# Replacing residues in an antibody Fv against a KH domain-containing protein

The target is a KH domain-containing protein from Verrucomicrobiales.

Target sequence: METITAQLKDFIQYIALQFIKDPKMAELRIGHSGDNKVNFRLVLSQPDVATLIGRQGFTASTIRSLAKSAAEREGVKVNLRIHSHEEERQYTASLEAKAME

Starting Fv: VH: QVQLVQSGAEVKKPGSSVKVSCKASGGIFRFEFFSWVRQAPGQGLEWMGGISPLENMINYAQKFQGRVTITADESTSTAYMELSSLRSEDTAVYYCARSEDPDYYYYFDVWGKGTTVTVSS VL: QSVLTQPPSVSAAPGQKVTISCSGSSSIMRNGYVSWYQQLPGTAPKLLIYDDNKRASGIPDRFSGSKSGTSATLGITGLQTGDEADYYCGTSGDSGTPTYVFGGGTKLTVL

Predicted structure:
Amino acid sequence: METITAQLKDFIQYIALQFIKDPKMAELRIGHSGDNKVNFRLVLSQPDVATLIGRQGFTASTIRSLAKSAAEREGVKVNLRIHSHEEERQYTASLEAKAME
Amino acid sequence: QVQLVQSGAEVKKPGSSVKVSCKASGGIFRFEFFSWVRQAPGQGLEWMGGISPLENMINYAQKFQGRVTITADESTSTAYMELSSLRSEDTAVYYCARSEDPDYYYYFDVWGKGTTVTVSS
Amino acid sequence: QSVLTQPPSVSAAPGQKVTISCSGSSSIMRNGYVSWYQQLPGTAPKLLIYDDNKRASGIPDRFSGSKSGTSATLGITGLQTGDEADYYCGTSGDSGTPTYVFGGGTKLTVL
Repeated sequence: METITAQLKDFIQYIALQFIKDPKMAELRIGHSGDNKVNFRLVLSQPDVATLIGRQGFTASTIRSLAKSAAEREGVKVNLRIHSHEEERQYTASLEAKAME
Repeated sequence: QVQLVQSGAEVKKPGSSVKVSCKASGGIFRFEFFSWVRQAPGQGLEWMGGISPLENMINYAQKFQGRVTITADESTSTAYMELSSLRSEDTAVYYCARSEDPDYYYYFDVWGKGTTVTVSS
Repeated sequence: QSVLTQPPSVSAAPGQKVTISCSGSSSIMRNGYVSWYQQLPGTAPKLLIYDDNKRASGIPDRFSGSKSGTSATLGITGLQTGDEADYYCGTSGDSGTPTYVFGGGTKLTVL
């Protein structure tokens, strides 16, 4: 688990740096759910989010496919969300609201 | 709490198109994944495709590639499915369904009630 | 032909247990999570089980799921006449293609 998480962290960071213009605003948040799932949230400036997602989500989908293929060999499931800071605040707020239900 | 309200039944001629809507409420539309699933009379469920509104990520089942167009309007929290070049075999109930997780580990925890599309001459 | 194979029908008496199988190729079942759906006559499908073995909100514990290799199983104990429905498995395919597939469905009759 921890080895593949570290490898995927490095992979996601490396790829993001090839596309983004404002690395000072970039954050990568890592969580776990259940026994075998790693949740990545890459938080970027709004223009960098648009760039990394790409046309119709193609770039983001490609990154996810590669990460999932690599994790599959270790029996690990992976998701990756790409948010602006405002979207991350909205997302975090929605999780808190859902937990209070 | 999360609800999906679909547009009403449609009767169409072969060769025409149909566009079905699915209005979401009670959730955060932009962070979710919305799919279309059809069911012909007496048949099983068939996934047609889906969309992540935030990423504008659209995935289609191979069978429907080229005939189906799935879109989303974040301002109205509404997903759409348009099926063109209709044939009698397209007579079915068309469901919209939602997943919280856009990352390919889909499970559809909320379903619309379905829209009956009848294709007849 | 459905990519996920389910028996077309199963039956059992009230109070008994039944299992419904769902099998597919390793390319579809590997790293995918299996979900199970109940469709009562004339209604939309309803999620029962997600992530192979987790019950959806409000689903009683007499419904259970498991997966081993390329086969998944839905178990229903304490059968009730209201359980008479069609049951579908589904999965998101392999990690390289973000698609979804359903099994062909199983009609459960409670006699």

The site spans a target strand running from K77 to H83 and neighboring helices that carry R64, K68, E72, E87, Q90 and Y91. All structures and binding effects described here are computed, and none has been measured.

Antibody residues are marked HC (heavy chain) or LC (light chain), and unmarked residues belong to the target. Numbering is sequential along each chain. Each variant is built from and compared with the current lead, initially the starting Fv.

## HC L54F

With HC L54F in CDR-H2, predicted affinity falls. The leucine rests against target E87, whereas the variant cannot be placed on the target with confidence. A rigid ring may fit poorly here, and the leucine stays.

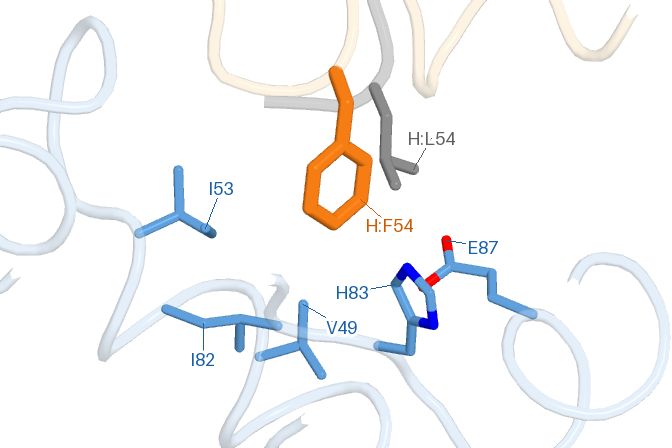
HC L54F is shown with the old side chain in gray, the new one in orange, and target residues including I53, H83 and E87 in blue. Dashes in these pictures mark polar contacts in a single prediction; a bond that most other predictions lack is treated as absent in the text.

## LC N31D

The CDR-L1 replacement LC N31D is computed to be unfavorable and is dropped. The neutral asparagine lies against target E72. No reliable complex emerges for the variant, but repulsion between aspartate and that glutamate is a plausible cause.

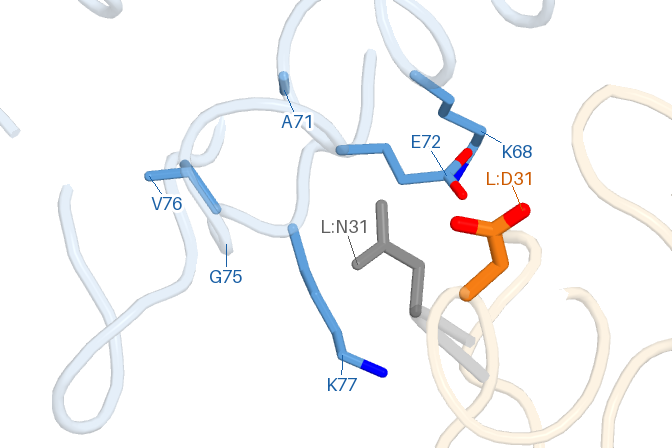
LC N31D is overlaid on the earlier design's pose, near target K68, E72 and K77.

## LC G96F

LC G96F, in CDR-L3, leaves predicted affinity about the same. Glycine only grazes target S65, while phenylalanine settles against it. Elsewhere, HC D103 gains a hydrogen bond to the L80 backbone, and HC E100 loses its backbone hydrogen bond to R81. These changes may offset one another, and glycine is kept.

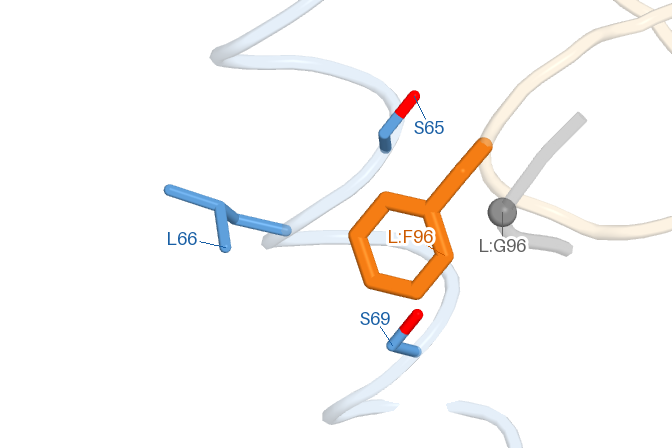
LC G96F appears beside target S65, L66 and S69.

## HC D101G, HC D103E and HC Y105H

A variant combining HC D101G, HC D103E and HC Y105H in CDR-H3 is predicted to bind worse. In the current lead, HC D101 forms a salt bridge with target K37, HC D103 contacts K68 and N79, and HC Y105 lies against K68, K77 and V78. The variant's placement is uncertain, and no single replacement can be blamed. None is retained.

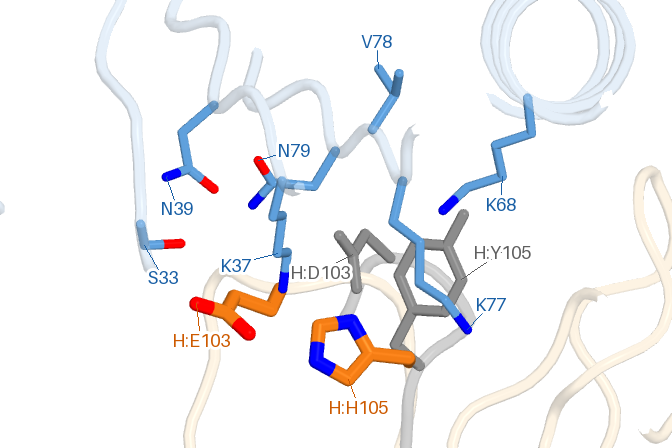
HC D103E and HC Y105H are overlaid on the earlier design's pose, with target K37, K68, K77 and N79.

## HC R30P

Predicted affinity rises sharply with HC R30P in CDR-H1. Arginine makes a salt bridge with target E87 and a hydrogen bond to Q90, while proline has no lasting target contact. HC I28 now reaches Y91 and HC D103 hydrogen-bonds to the L80 backbone, although LC N31 loosens from E72.

Proline restricts the backbone, so it may favor a loop shape worth more than the lost polar contacts. This variant becomes the current lead.

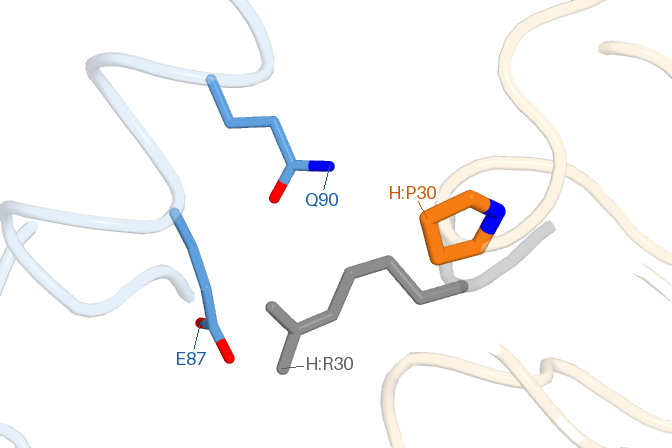
HC R30P is shown with target E87 and Q90.

## LC Y33K

LC Y33K in CDR-L1 is predicted to bind far worse and is set aside. Tyrosine lies against target K77, and an aromatic ring suits lysine's long hydrocarbon stem. The replacement probably trades that packing for charge repulsion, though there is no dependable model of its complex.

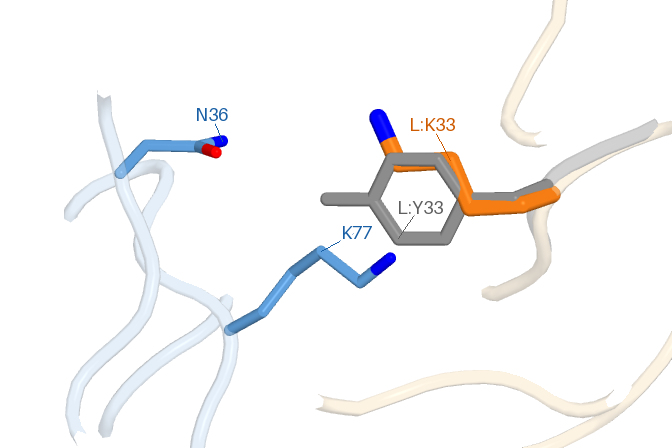
LC Y33K is overlaid on the earlier design's pose, beside target N36 and K77.

## HC F33L

Predicted binding is essentially unchanged by HC F33L in CDR-H1. Neither side chain touches the target consistently, and HC Y105 loses its contact with K77 at no evident cost. The current lead keeps phenylalanine.

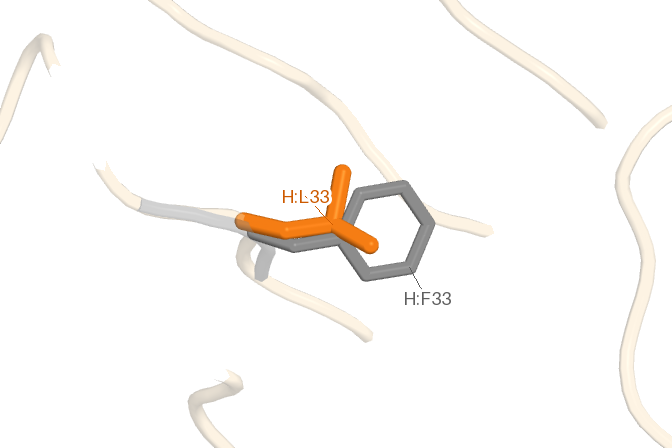
HC F33L is shown with no target residue close enough to draw.

## HC F31Y

The replacement HC F31Y, also in CDR-H1, is computed to be strongly unfavorable. Phenylalanine nestles among target H83, E87, Q90 and Y91 and makes a backbone hydrogen bond to R81. The variant has no trustworthy placement, perhaps because this snug site cannot accommodate an added hydroxyl. It is discarded.

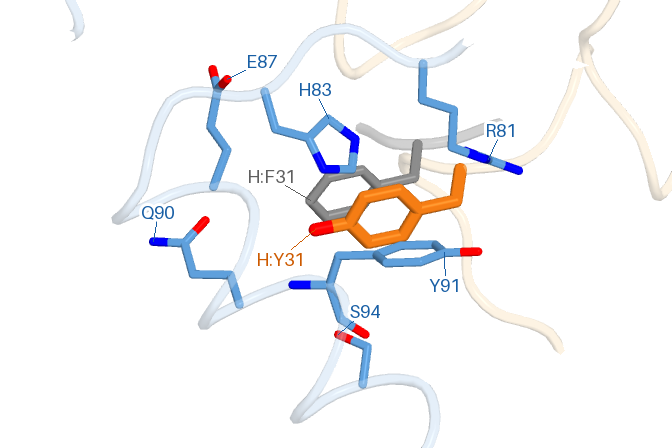
HC F31Y is shown among target R81, H83, E87, Q90 and Y91.

## HC F31M

With HC F31M, predicted affinity falls steeply. Methionine still touches target H83, E87 and Y91, but loses Q90 and the backbone hydrogen bond to R81. Other contacts rearrange: HC D103 gains a salt bridge with K68, for example, while HC Y104 loses a hydrogen bond to the S61 backbone.

Together, the tyrosine and methionine variants suggest that this site prefers a flat, wholly nonpolar ring. Phenylalanine stays.

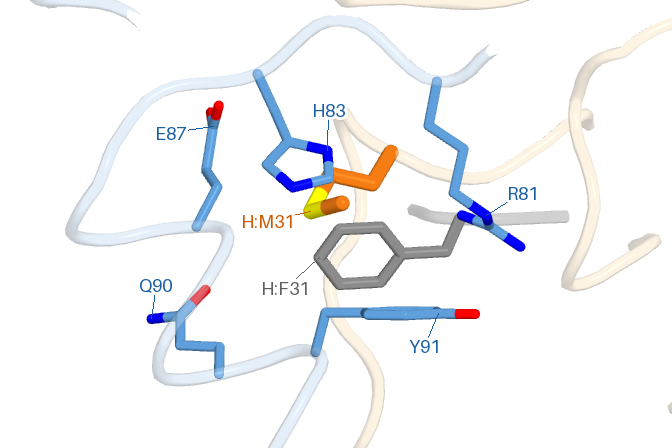
HC F31M is shown with target R81, H83, E87, Q90 and Y91.

## HC S99G, LC I28L and LC N31R

The variant joining HC S99G in CDR-H3 with LC I28L and LC N31R in CDR-L1 is predicted to bind better. The first two positions have no stable target contact before or after. LC R31 rests against target E72, which the asparagine only brushes, and its positive charge should suit that neighbor.

The Fv also shifts on the target. HC D101 meets N79, HC D103 trades its N79 and L80 contacts for a hydrogen bond to S61, and HC Y104 reaches V78, while HC E100 loses its salt bridge with K98. Credit cannot be divided among the replacements, and all three enter the current lead.

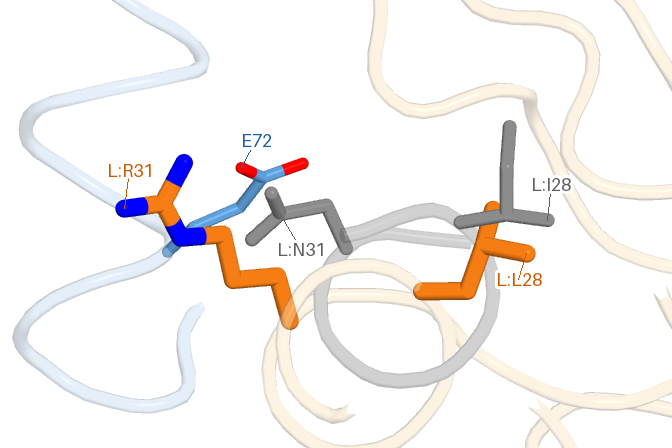
LC N31R and LC I28L are shown with target E72.

## LC K54L

A large fall in predicted affinity follows LC K54L in CDR-L2. Lysine forms a salt bridge with target D35, whereas leucine finds no steady partner. The new CDR-H3 contacts with N79, S61 and V78 also disappear, suggesting that the charge pair helps orient the Fv. Lysine is retained.

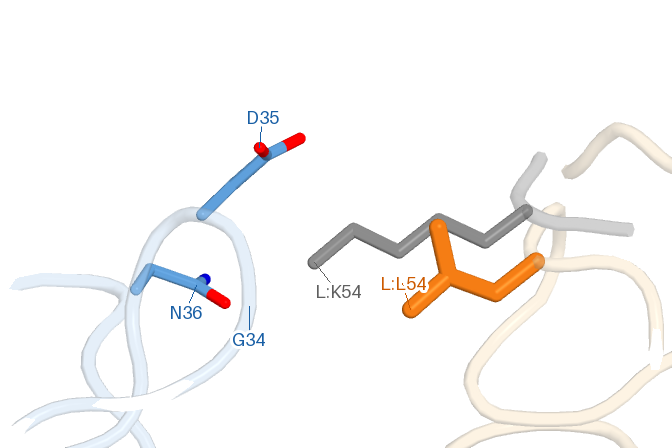
LC K54L appears beside target G34, D35 and N36.

## HC Y106H

HC Y106H in CDR-H3 is computed to be highly unfavorable and is not kept. Tyrosine lies along target K77 and hydrogen-bonds to the V78 backbone. Histidine maintains neither contact, probably because it is too short to reach the strand in the same way.

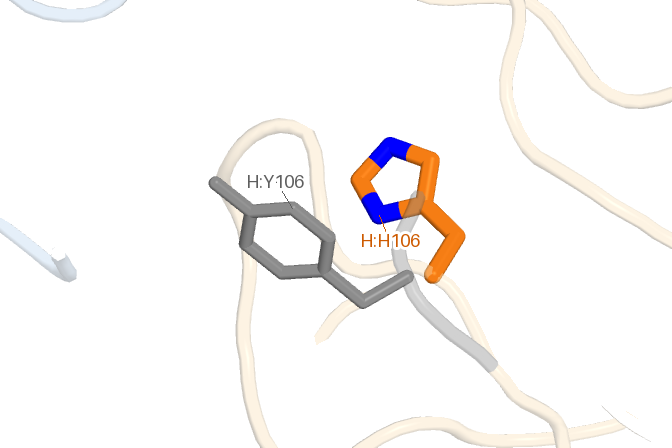
HC Y106H is shown with the old binder overlaid on the new pose and no target residue close enough to draw.

## HC F33L in a different background

Applied to the current lead, HC F33L raises predicted affinity and is carried forward. The position still has no steady target contact. However, HC P102 and HC D103 gain contacts with N79, and HC D103 forms a salt bridge with K68. In exchange, HC E100 and HC D103 lose hydrogen bonds to R81 and S61, respectively, and HC D101 leaves N79.

The smaller side chain may let CDR-H3 settle differently. A replacement that is neutral in one sequence can help once other residues have changed.

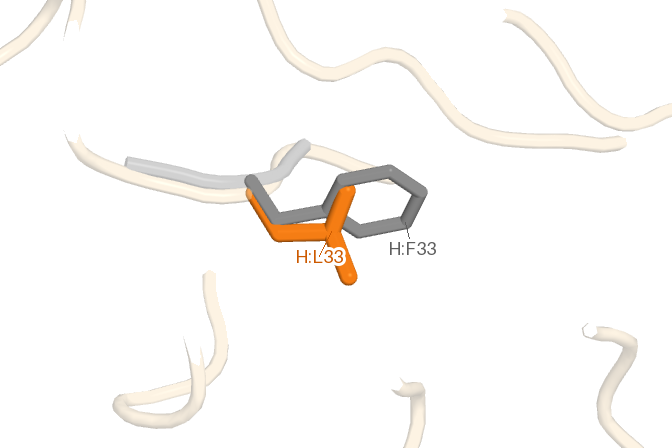
HC F33L is shown without target residues, as none lies close enough.

## HC Y104K

The CDR-H3 variant HC Y104K is predicted to bind much worse and is dropped. Both side chains touch target K68, so the contacts alone do not explain the result. Losing the ring and adding positive charge to a lysine-rich surface are possible causes.

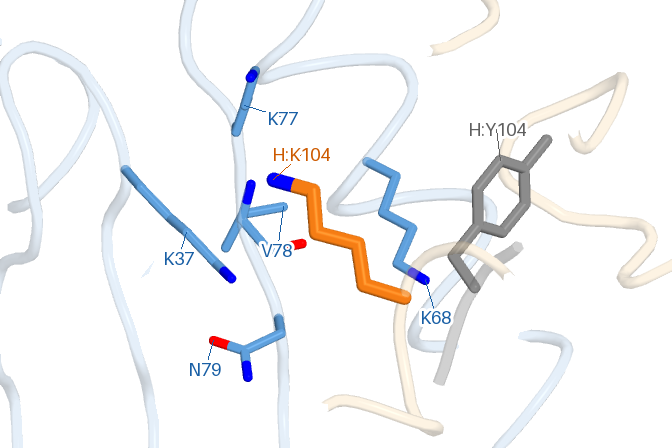
HC Y104K is shown near target K37, K68, K77 and N79.

## LC D51E

Predicted affinity falls a long way with LC D51E in CDR-L2. Aspartate forms a salt bridge with target K77, which glutamate fails to hold despite its identical charge. The extra methylene presumably misplaces the carboxylate, and aspartate stays.

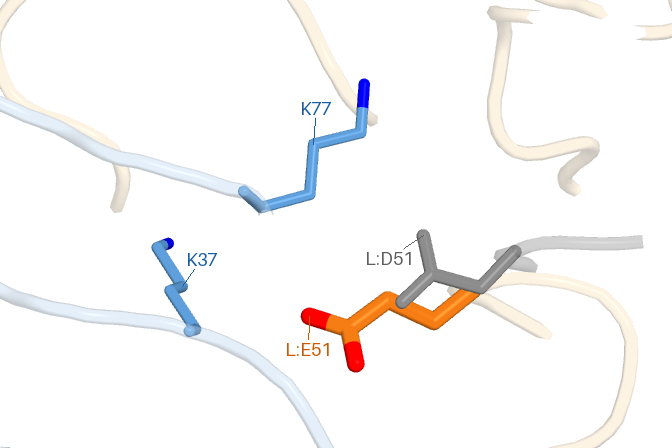
LC D51E is shown with target K37 and K77.

## HC F31R, HC D101T and LC R31E

Together, HC F31R, HC D101T and LC R31E are computed to be very unfavorable. They remove the CDR-H1 ring beside target Y91, take away the CDR-H3 charge that pairs with K37, and put an acid where the CDR-L1 arginine now lightly touches S69 and E72. Any of these could contribute, and the complex cannot be modelled with confidence. The current lead stands.

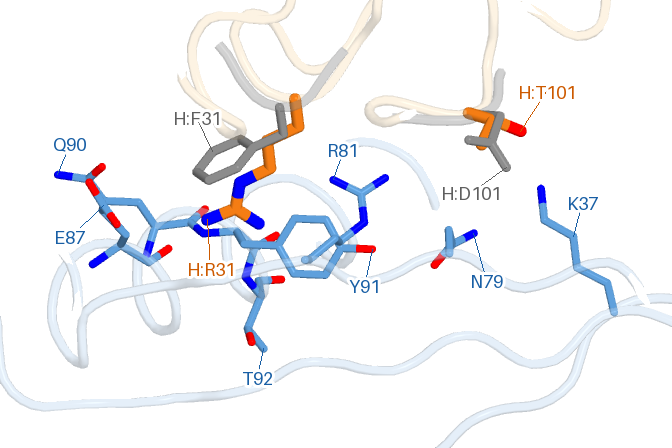
HC F31R and HC D101T are overlaid on the earlier design's pose, with target K37, R81, E87 and Y91.

## The resulting design

The best design carries HC R30P, HC F33L, HC S99G, LC I28L and LC N31R. It is predicted to bind far better than the starting Fv, and its interface is modelled with confidence.

Final Fv: VH: QVQLVQSGAEVKKPGSSVKVSCKASGGIFPFELFSWVRQAPGQGLEWMGGISPLENMINYAQKFQGRVTITADESTSTAYMELSSLRSEDTAVYYCARGEDPDYYYYFDVWGKGTTVTVSS VL: QSVLTQPPSVSAAPGQKVTISCSGSSSLMRRGYVSWYQQLPGTAPKLLIYDDNKRASGIPDRFSGSKSGTSATLGITGLQTGDEADYYCGTSGDSGTPTYVFGGGTKLTVL

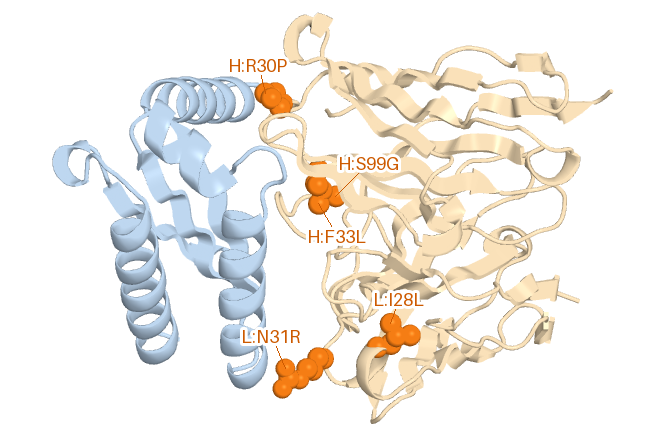
The final complex is shown with the target in pale blue, the binder in pale orange, and side chains that differ from the start as orange spheres.

## What this target wants from a binder

The predictions favor phenylalanine at HC 31, against target H83, E87, Q90 and Y91. They also favor tyrosines against the target's lysines, with HC Y104 on K68 and both HC Y106 and LC Y33 on K77.

Complementary charges accompany these rings. LC D51 pairs with K77, HC D101 with K37, HC D103 with R64 and K68, and HC E55 with R64, although only the first is tested alone. Lysine is preferred to leucine at LC 54, near D35.

The predicted gains come from positions with little direct contact in the final complex: proline at HC 30, the combination of HC G99, LC L28 and LC R31, and leucine at HC 33 once that combination is present. The predictions argue against replacing the contacting rings, placing lysine beside K68 or K77, or putting an acid beside E72. Even an extra hydroxyl at HC 31 or an extra methylene at LC 51 carries a large predicted cost.